# Designing a nanobody against GrpE

The target is nucleotide exchange factor GrpE from Halocatena marina: MRDSIARTLTHVTNSDIRSGIEAIARQLDDVFEAMNVTVFSPTPGDTVDPHRHRVIATTESDVPARTVVSVESPGYLMNQQVLQPARVVVSQK

The starting nanobody, numbered sequentially along its chain, is: DVQLQESGGGLVQAGGSLRLSCAASGSILSEASVGWWRQAPGKEREFVARIRNGGSPELADSVKGRFTISIDSAENTLALQMNRLKPEDTAVYYCFAAKYKLYWGQGTQVTVSS

The predicted pose of the binder on its target:
Amino acid sequence: MRDSIARTLTHVTNSDIRSGIEAIARQLDDVFEAMNVTVFSPTPGDTVDPHRHRVIATTESDVPARTVVSVESPGYLMNQQVLQPARVVVSQK
Amino acid sequence: DVQLQESGGGLVQAGGSLRLSCAASGSILSEASVGWWRQAPGKEREFVARIRNGGSPELADSVKGRFTISIDSAENTLALQMNRLKPEDTAVYYCFAAKYKLYWGQGTQVTVSS
Repeated sequence: MRDSIARTLTHVTNSDIRSGIEAIARQLDDVFEAMNVTVFSPTPGDTVDPHRHRVIATTESDVPARTVVSVESPGYLMNQQVLQPARVVVSQK
Repeated sequence: DVQLQESGGGLVQAGGSLRLSCAASGSILSEASVGWWRQAPGKEREFVARIRNGGSPELADSVKGRFTISIDSAENTLALQMNRLKPEDTAVYYCFAAKYKLYWGQGTQVTVSS
């Protein structure tokens, strides 16, 4: 849900609608903080970590196999445990 | 959107030094993880060095102690200082930026003769 809100805000120009969406985003951030939830994202170029990353697709590229080529969505930790893995595309060289 | 241009490659004798530069568009050097990969003929690209957004330099084991990576904010350039070069360092060196995906420059050839 938070990822969808962030993507939606990049396209919203109506100030009343934008302000409402931003308030929802702030409420979600407050809940995450209260629940000790943190967001993480691998950097493209990283070697995939199967404990924290979920490979959703592979693509041919010049970089070695199991290298993250792009990030589809971030991951989430709660109390240092993976709540949701980051969704990534990796190289299948 | 993202434009990266490498320069500074060339021919150098083993033991010599070269400094590569990467000119970057806009504010990419302050917003992304940036660095260098290299590719020798017939091989996969291999990681050389990077500076993660807000982080410290990271270098491949094969170049630690010999290469230094830095950002020159005044020139808006990423630099790779390569010392004590070996023939094994011969490759095309690519500047890269990593946001949600990898962006590459055109590459600059470094050739180290024995």

Every structure and outcome here is a model's prediction, not an experimental measurement.

## Design 1

Would skipping S to N at position 33, R to F at 52 and K to G at 101 mean missing a better predicted binder?

No, predicted binding declines sharply. In the parent sequence, S33 (CDR1) grazes target T43, R52 (CDR2) hydrogen-bonds to T43 and forms a salt bridge with target D46, and K101 (CDR3) rests against target S70. The variant cannot be placed reliably. Losing the charge at 52 may matter, but the changes cannot be separated here.

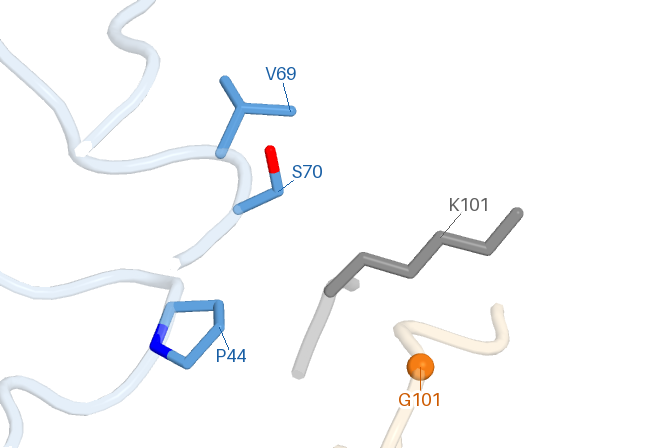
K to G at position 101, overlaid on the earlier pose near target P44, V69 and S70, with the old side chain gray, the new orange and the target blue. Each close-up shows one of several predicted models, with close polar atoms joined by dashes; the description keeps to bonds found in a majority of the models.

## Design 2

Is the version with R to V at position 50 a better predicted binder than the parent sequence?

No, it is predicted to be poorer. R50 in CDR2 also forms a salt bridge with target D46. Valine is short and uncharged, which probably explains why no convincing pose emerges.

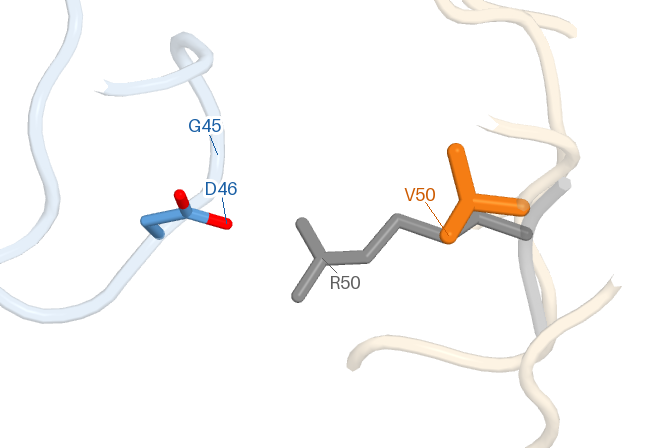
R to V at position 50, near target G45 and D46.

## Design 3

Would you expect S to T at position 33 to destabilise the complex?

No, the complex is predicted to be stabilised. Serine only brushes target T43, whereas threonine packs against it, plausibly through its extra methyl group. This design becomes the parent sequence.

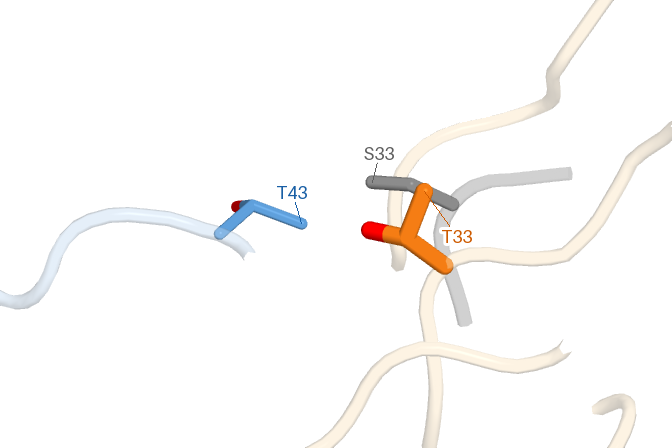
S to T at position 33, beside target T43.

## Design 4

Can I order E to M at position 31, T to A at 33 and F to Y at 96 without losing predicted binding?

Yes, binding is expected to improve. Position 31 in CDR1 makes no lasting target contact either way, while Y96 in CDR3 gains a faint touch on target P44. A33 only grazes target T43, and binder R52 loses its hydrogen bond to that residue. These contacts do not explain the gain, and all three changes carry forward together.

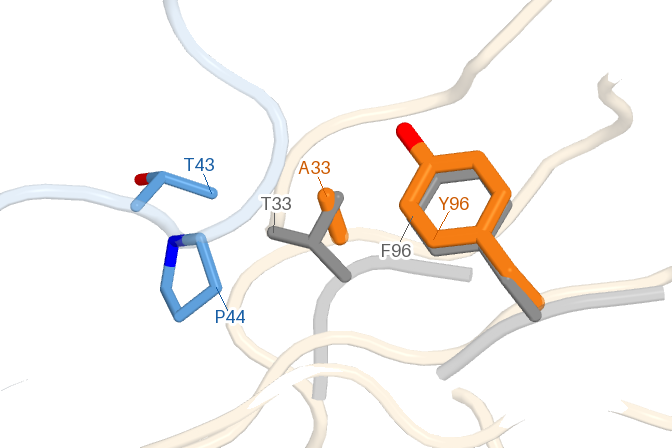
T to A at position 33 and F to Y at 96, near target T43 and P44.

## Design 5

Does Y to F at position 100 bring about stronger predicted binding?

No, predicted binding roughly matches the parent sequence. Either residue at this CDR3 position makes a backbone-to-backbone hydrogen bond with target V71, so the tyrosine hydroxyl appears dispensable. The parent sequence keeps Y100.

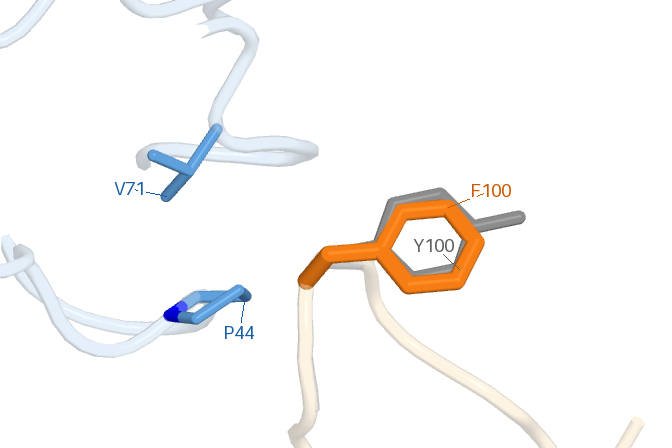
Y to F at position 100, near target P44 and V71.

## Design 6

With A to L at position 33, does predicted binding drop?

Yes, it drops steeply in the model. A33 lightly touches target T43, and leucine yields no dependable pose. Since serine, threonine and alanine all fit, leucine is probably too bulky.

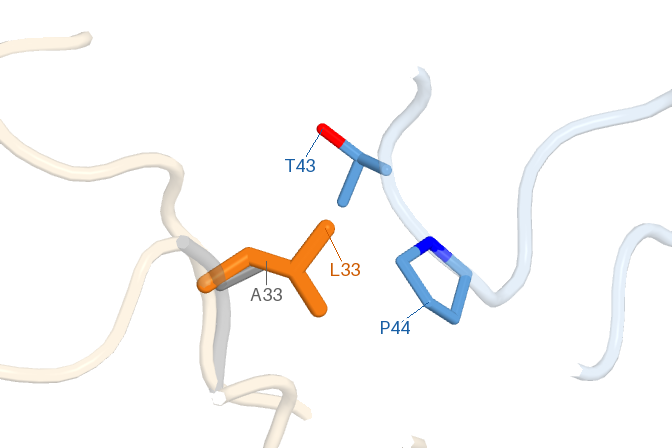
A to L at position 33, overlaid on the earlier pose near target T43 and P44.

## Design 7

I'm tempted to drop A to T at position 98, Y to W at 100 and K to T at 101. Would I miss a better predicted binder?

No, drop it; predicted binding falls a long way. In the parent sequence, these CDR3 residues meet target P44, V71 and S70, respectively. The variant's placement is uncertain. Larger or branched side chains may disturb the loop's fit, though no single change can be blamed.

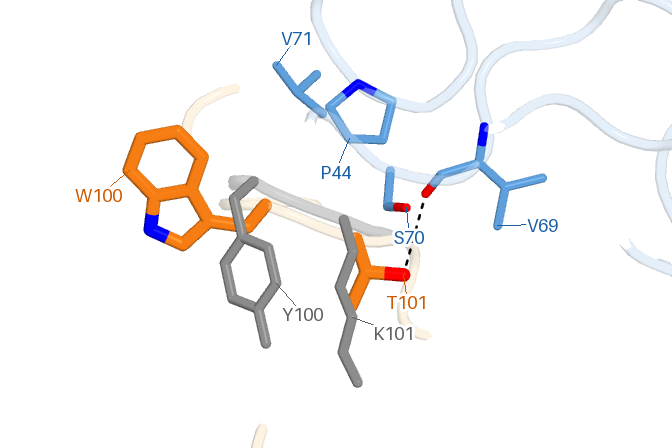
Y to W at position 100 and K to T at 101, near target P44, V69, S70 and V71.

## Design 8

Does combining A to V at position 32, R to N at 50 and Y to S at 100 give a better predicted binder?

No, it is predicted to be much poorer. V32 in CDR1 packs against target T43, which alanine only skimmed, and binder R52 regains its hydrogen bond there. S100 keeps the backbone bond to target V71. Neutral N50, however, loses the salt bridge to target D46. That is a likely cause, given design 2, though losing the ring at 100 could contribute.

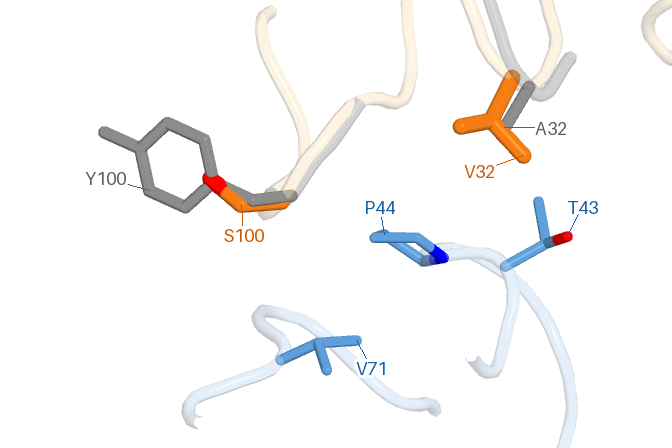
Y to S at position 100 and A to V at 32, near target T43, P44 and V71.

## Design 9

Would you expect R to N at position 52 to destabilise the complex?

Yes, the model has it greatly destabilised. Asparagine cannot replace the salt bridge from R52 to target D46, and no trustworthy pose remains. Binder R50 alone apparently cannot compensate.

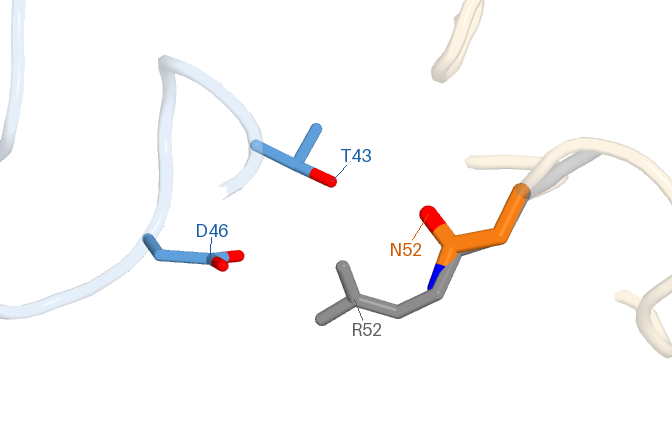
R to N at position 52, near target T43 and D46.

## Design 10

Can I order A to P at position 33 without worrying about predicted binding?

No, binding is expected to drop heavily. Alanine's light contact with target T43 gives way to an unresolved pose. Proline is compact, but it restricts the backbone and lacks an amide hydrogen, so it may distort this end of CDR1.

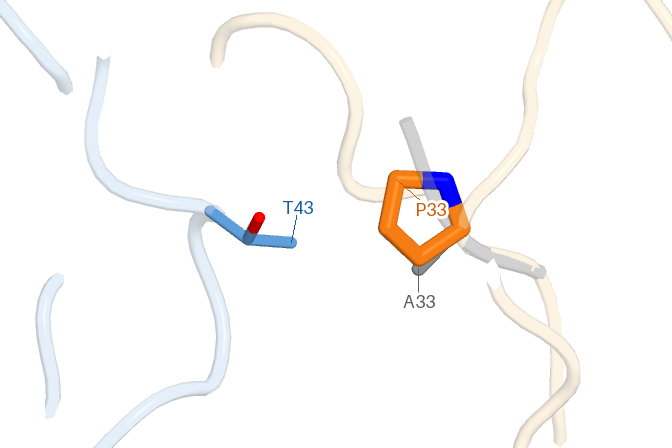
A to P at position 33, overlaid on the earlier pose beside target T43.

## Design 11

Does L to S at position 102 strengthen predicted binding?

No, predicted binding weakens greatly. L102 in CDR3 lies against target P44, G45 and V69, and its backbone hydrogen-bonds to that of V69. With serine, the model finds no reliable placement. Serine could still offer the backbone bond, so lost hydrophobic packing is the likelier cause.

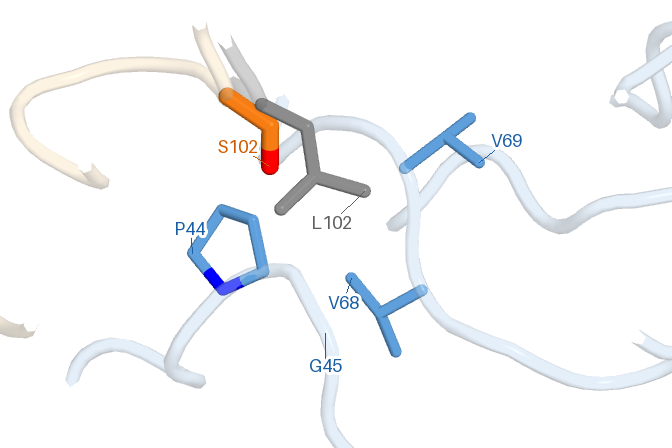
L to S at position 102, overlaid on the earlier pose near target P44, G45, V68 and V69.

## Design 12

Judge A to L at position 98, Y to E at 100 and K to L at 101: does predicted binding drop?

Yes, the predicted drop is large. The parent sequence's contacts with target P44, V71 and S70 give way to an uncertain pose. Leucine may crowd P44 where alanine fits, and the other changes make CDR3 more negative, but their effects are entangled.

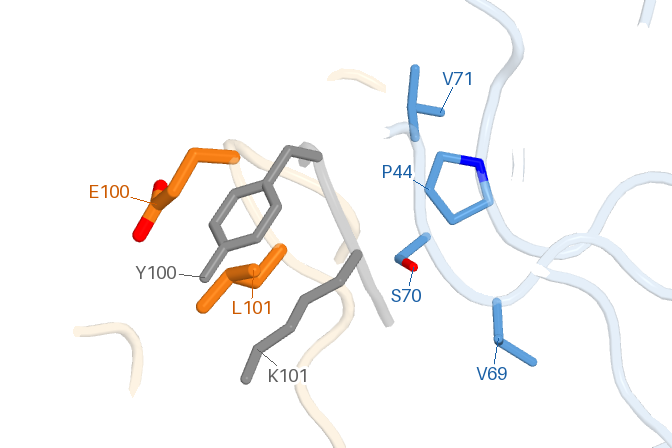
K to L at position 101 and Y to E at 100, overlaid on the earlier pose near target P44, V69, S70 and V71.

## Design 13

Would leaving out R to K at position 52, K to R at 101 and L to R at 102 cost me a better predicted binder?

No, predicted binding declines severely, with no credible pose. The first two changes keep the positive charges near target D46 and S70. The third puts a charge where leucine covers target P44, G45 and V69, making it the main suspect, though it is not tested alone.

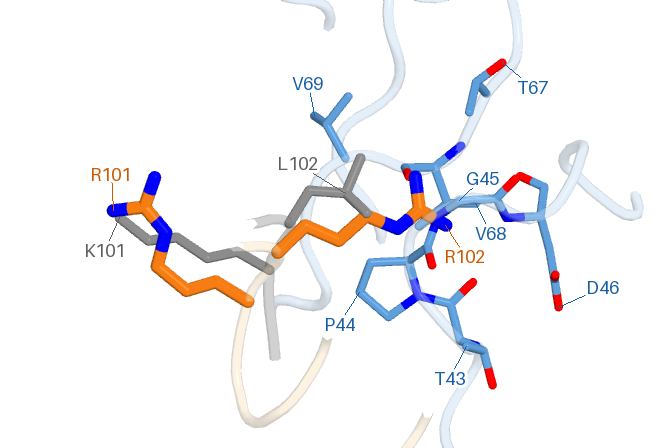
L to R at position 102 and K to R at 101, overlaid on the earlier pose near target P44, G45, D46 and V69.

## Design 14

Is the version with A to Q at position 32, G to S at 54 and P to T at 57 a better predicted binder?

Yes, the model prefers it. Where A32 skims target T43, Q32 packs against it and hydrogen-bonds to the backbone of target P42, an interaction suited to glutamine's reach and amide tip. Positions 54 and 57 in CDR2 have no persistent target contact before or after, but could affect loop shape, so Q32 cannot take sole credit. All three changes enter the parent sequence.

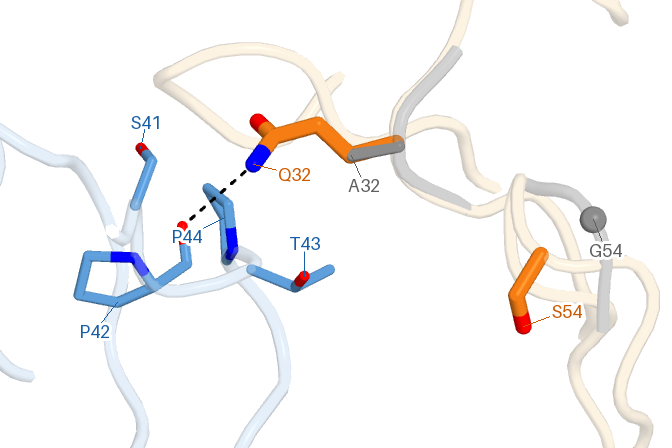
A to Q at position 32 and G to S at 54, with target S41, P42, T43 and P44.

## Design 15

Would you expect R to S at position 50, Y to F at 100 and K to Q at 101 to destabilise the complex?

Yes, it is predicted to be far less stable, and its pose is unclear. F100, facing target V71, was tolerated in design 5. Suspicion therefore falls on the lost salt bridge to target D46, and possibly on replacing the lysine against target S70.

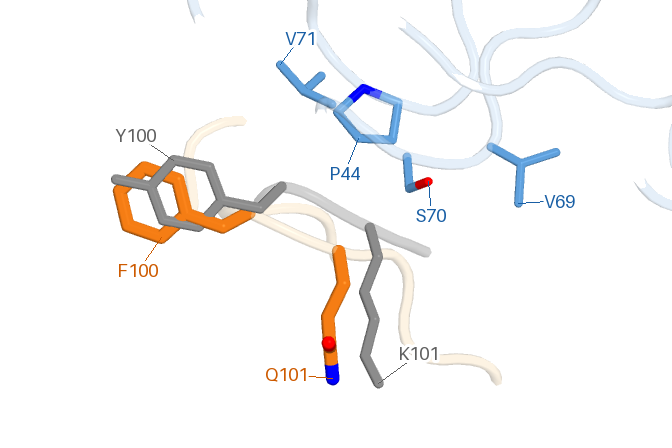
Y to F at position 100 and K to Q at 101, overlaid on the earlier pose near target P44, V69, S70 and V71.

## Design 16

Can I order R to K at position 50 without losing predicted binding?

Yes, binding is expected to hold about steady. Lysine preserves the salt bridge to target D46, suggesting that a long, positive side chain is what counts. The parent sequence keeps R50.

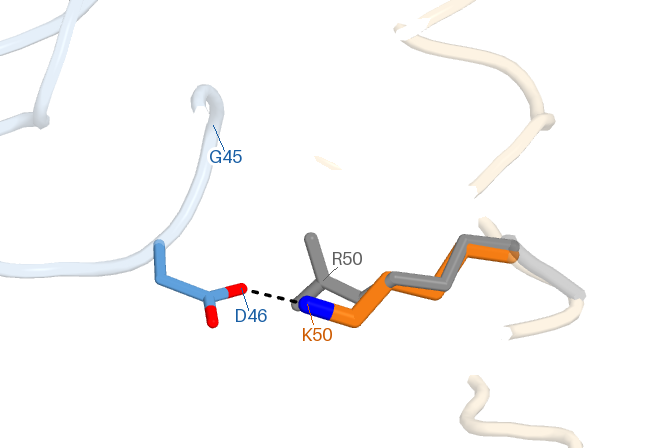
R to K at position 50, near target G45 and D46.

## Design 17

Do Q to N at position 32, R to E at 50 and L to Y at 102 bring about stronger predicted binding?

No, predicted binding is much weaker, and no firm pose appears. Glutamate probably repels target D46, which arginine pairs with. Shorter asparagine may miss the backbone of target P42, and tyrosine may be too large for leucine's place on target P44 and G45. Any of these could contribute.

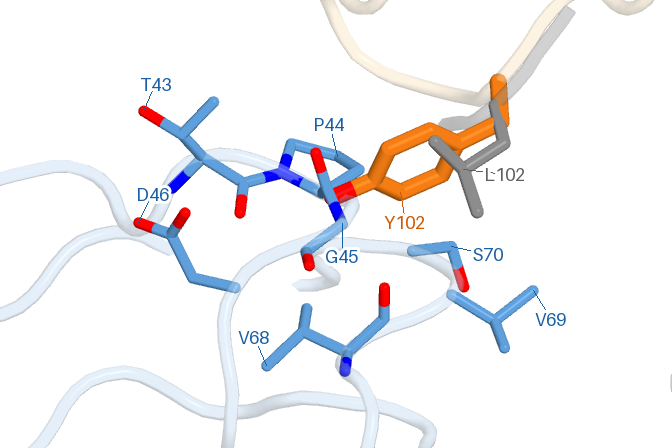
L to Y at position 102, overlaid on the earlier pose near target P44, G45, D46 and V69.

## What this target favors

Design 14 is the best overall, predicted to bind far better than the start, with moderate confidence in its interface: DVQLQESGGGLVQAGGSLRLSCAASGSILSMQAVGWWRQAPGKEREFVARIRNSGSTELADSVKGRFTISIDSAENTLALQMNRLKPEDTAVYYCYAAKYKLYWGQGTQVTVSS

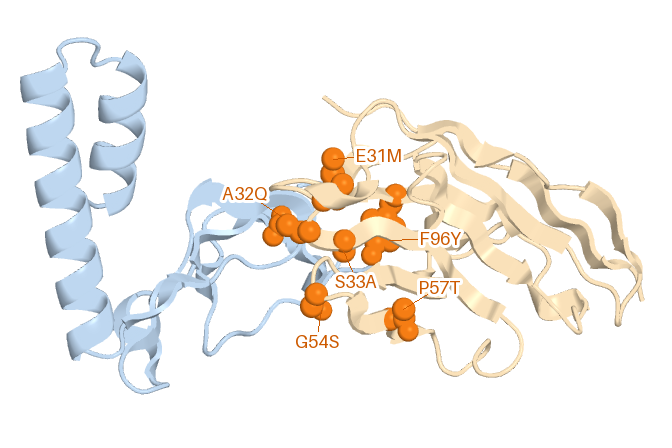
The final complex, with the target pale blue, the binder pale orange and side chains that differ from the start as orange spheres.

The predictions favor long, positive side chains facing target D46: arginine or lysine at binder position 50, and arginine at 52. They favor a small residue other than proline at 33, beside target T43. Glutamine at 32, reaching target P42, belongs to a successful combination.

In CDR3, the model favors hydrophobic L102 against target P44 and G45, with the backbones of 100 and 102 bonding to target V71 and V69. Tyrosine or phenylalanine suits 100. A98 and K101 are sensible to retain, though neither is changed alone. The framework completes the interface, untested by any change: W37, E44 and W104 pack around target V63 and P64, and R45 forms a salt bridge with target D62.

The predictions argue against removing either positive charge near target D46, placing leucine or proline at binder position 33, or making 102 small and polar.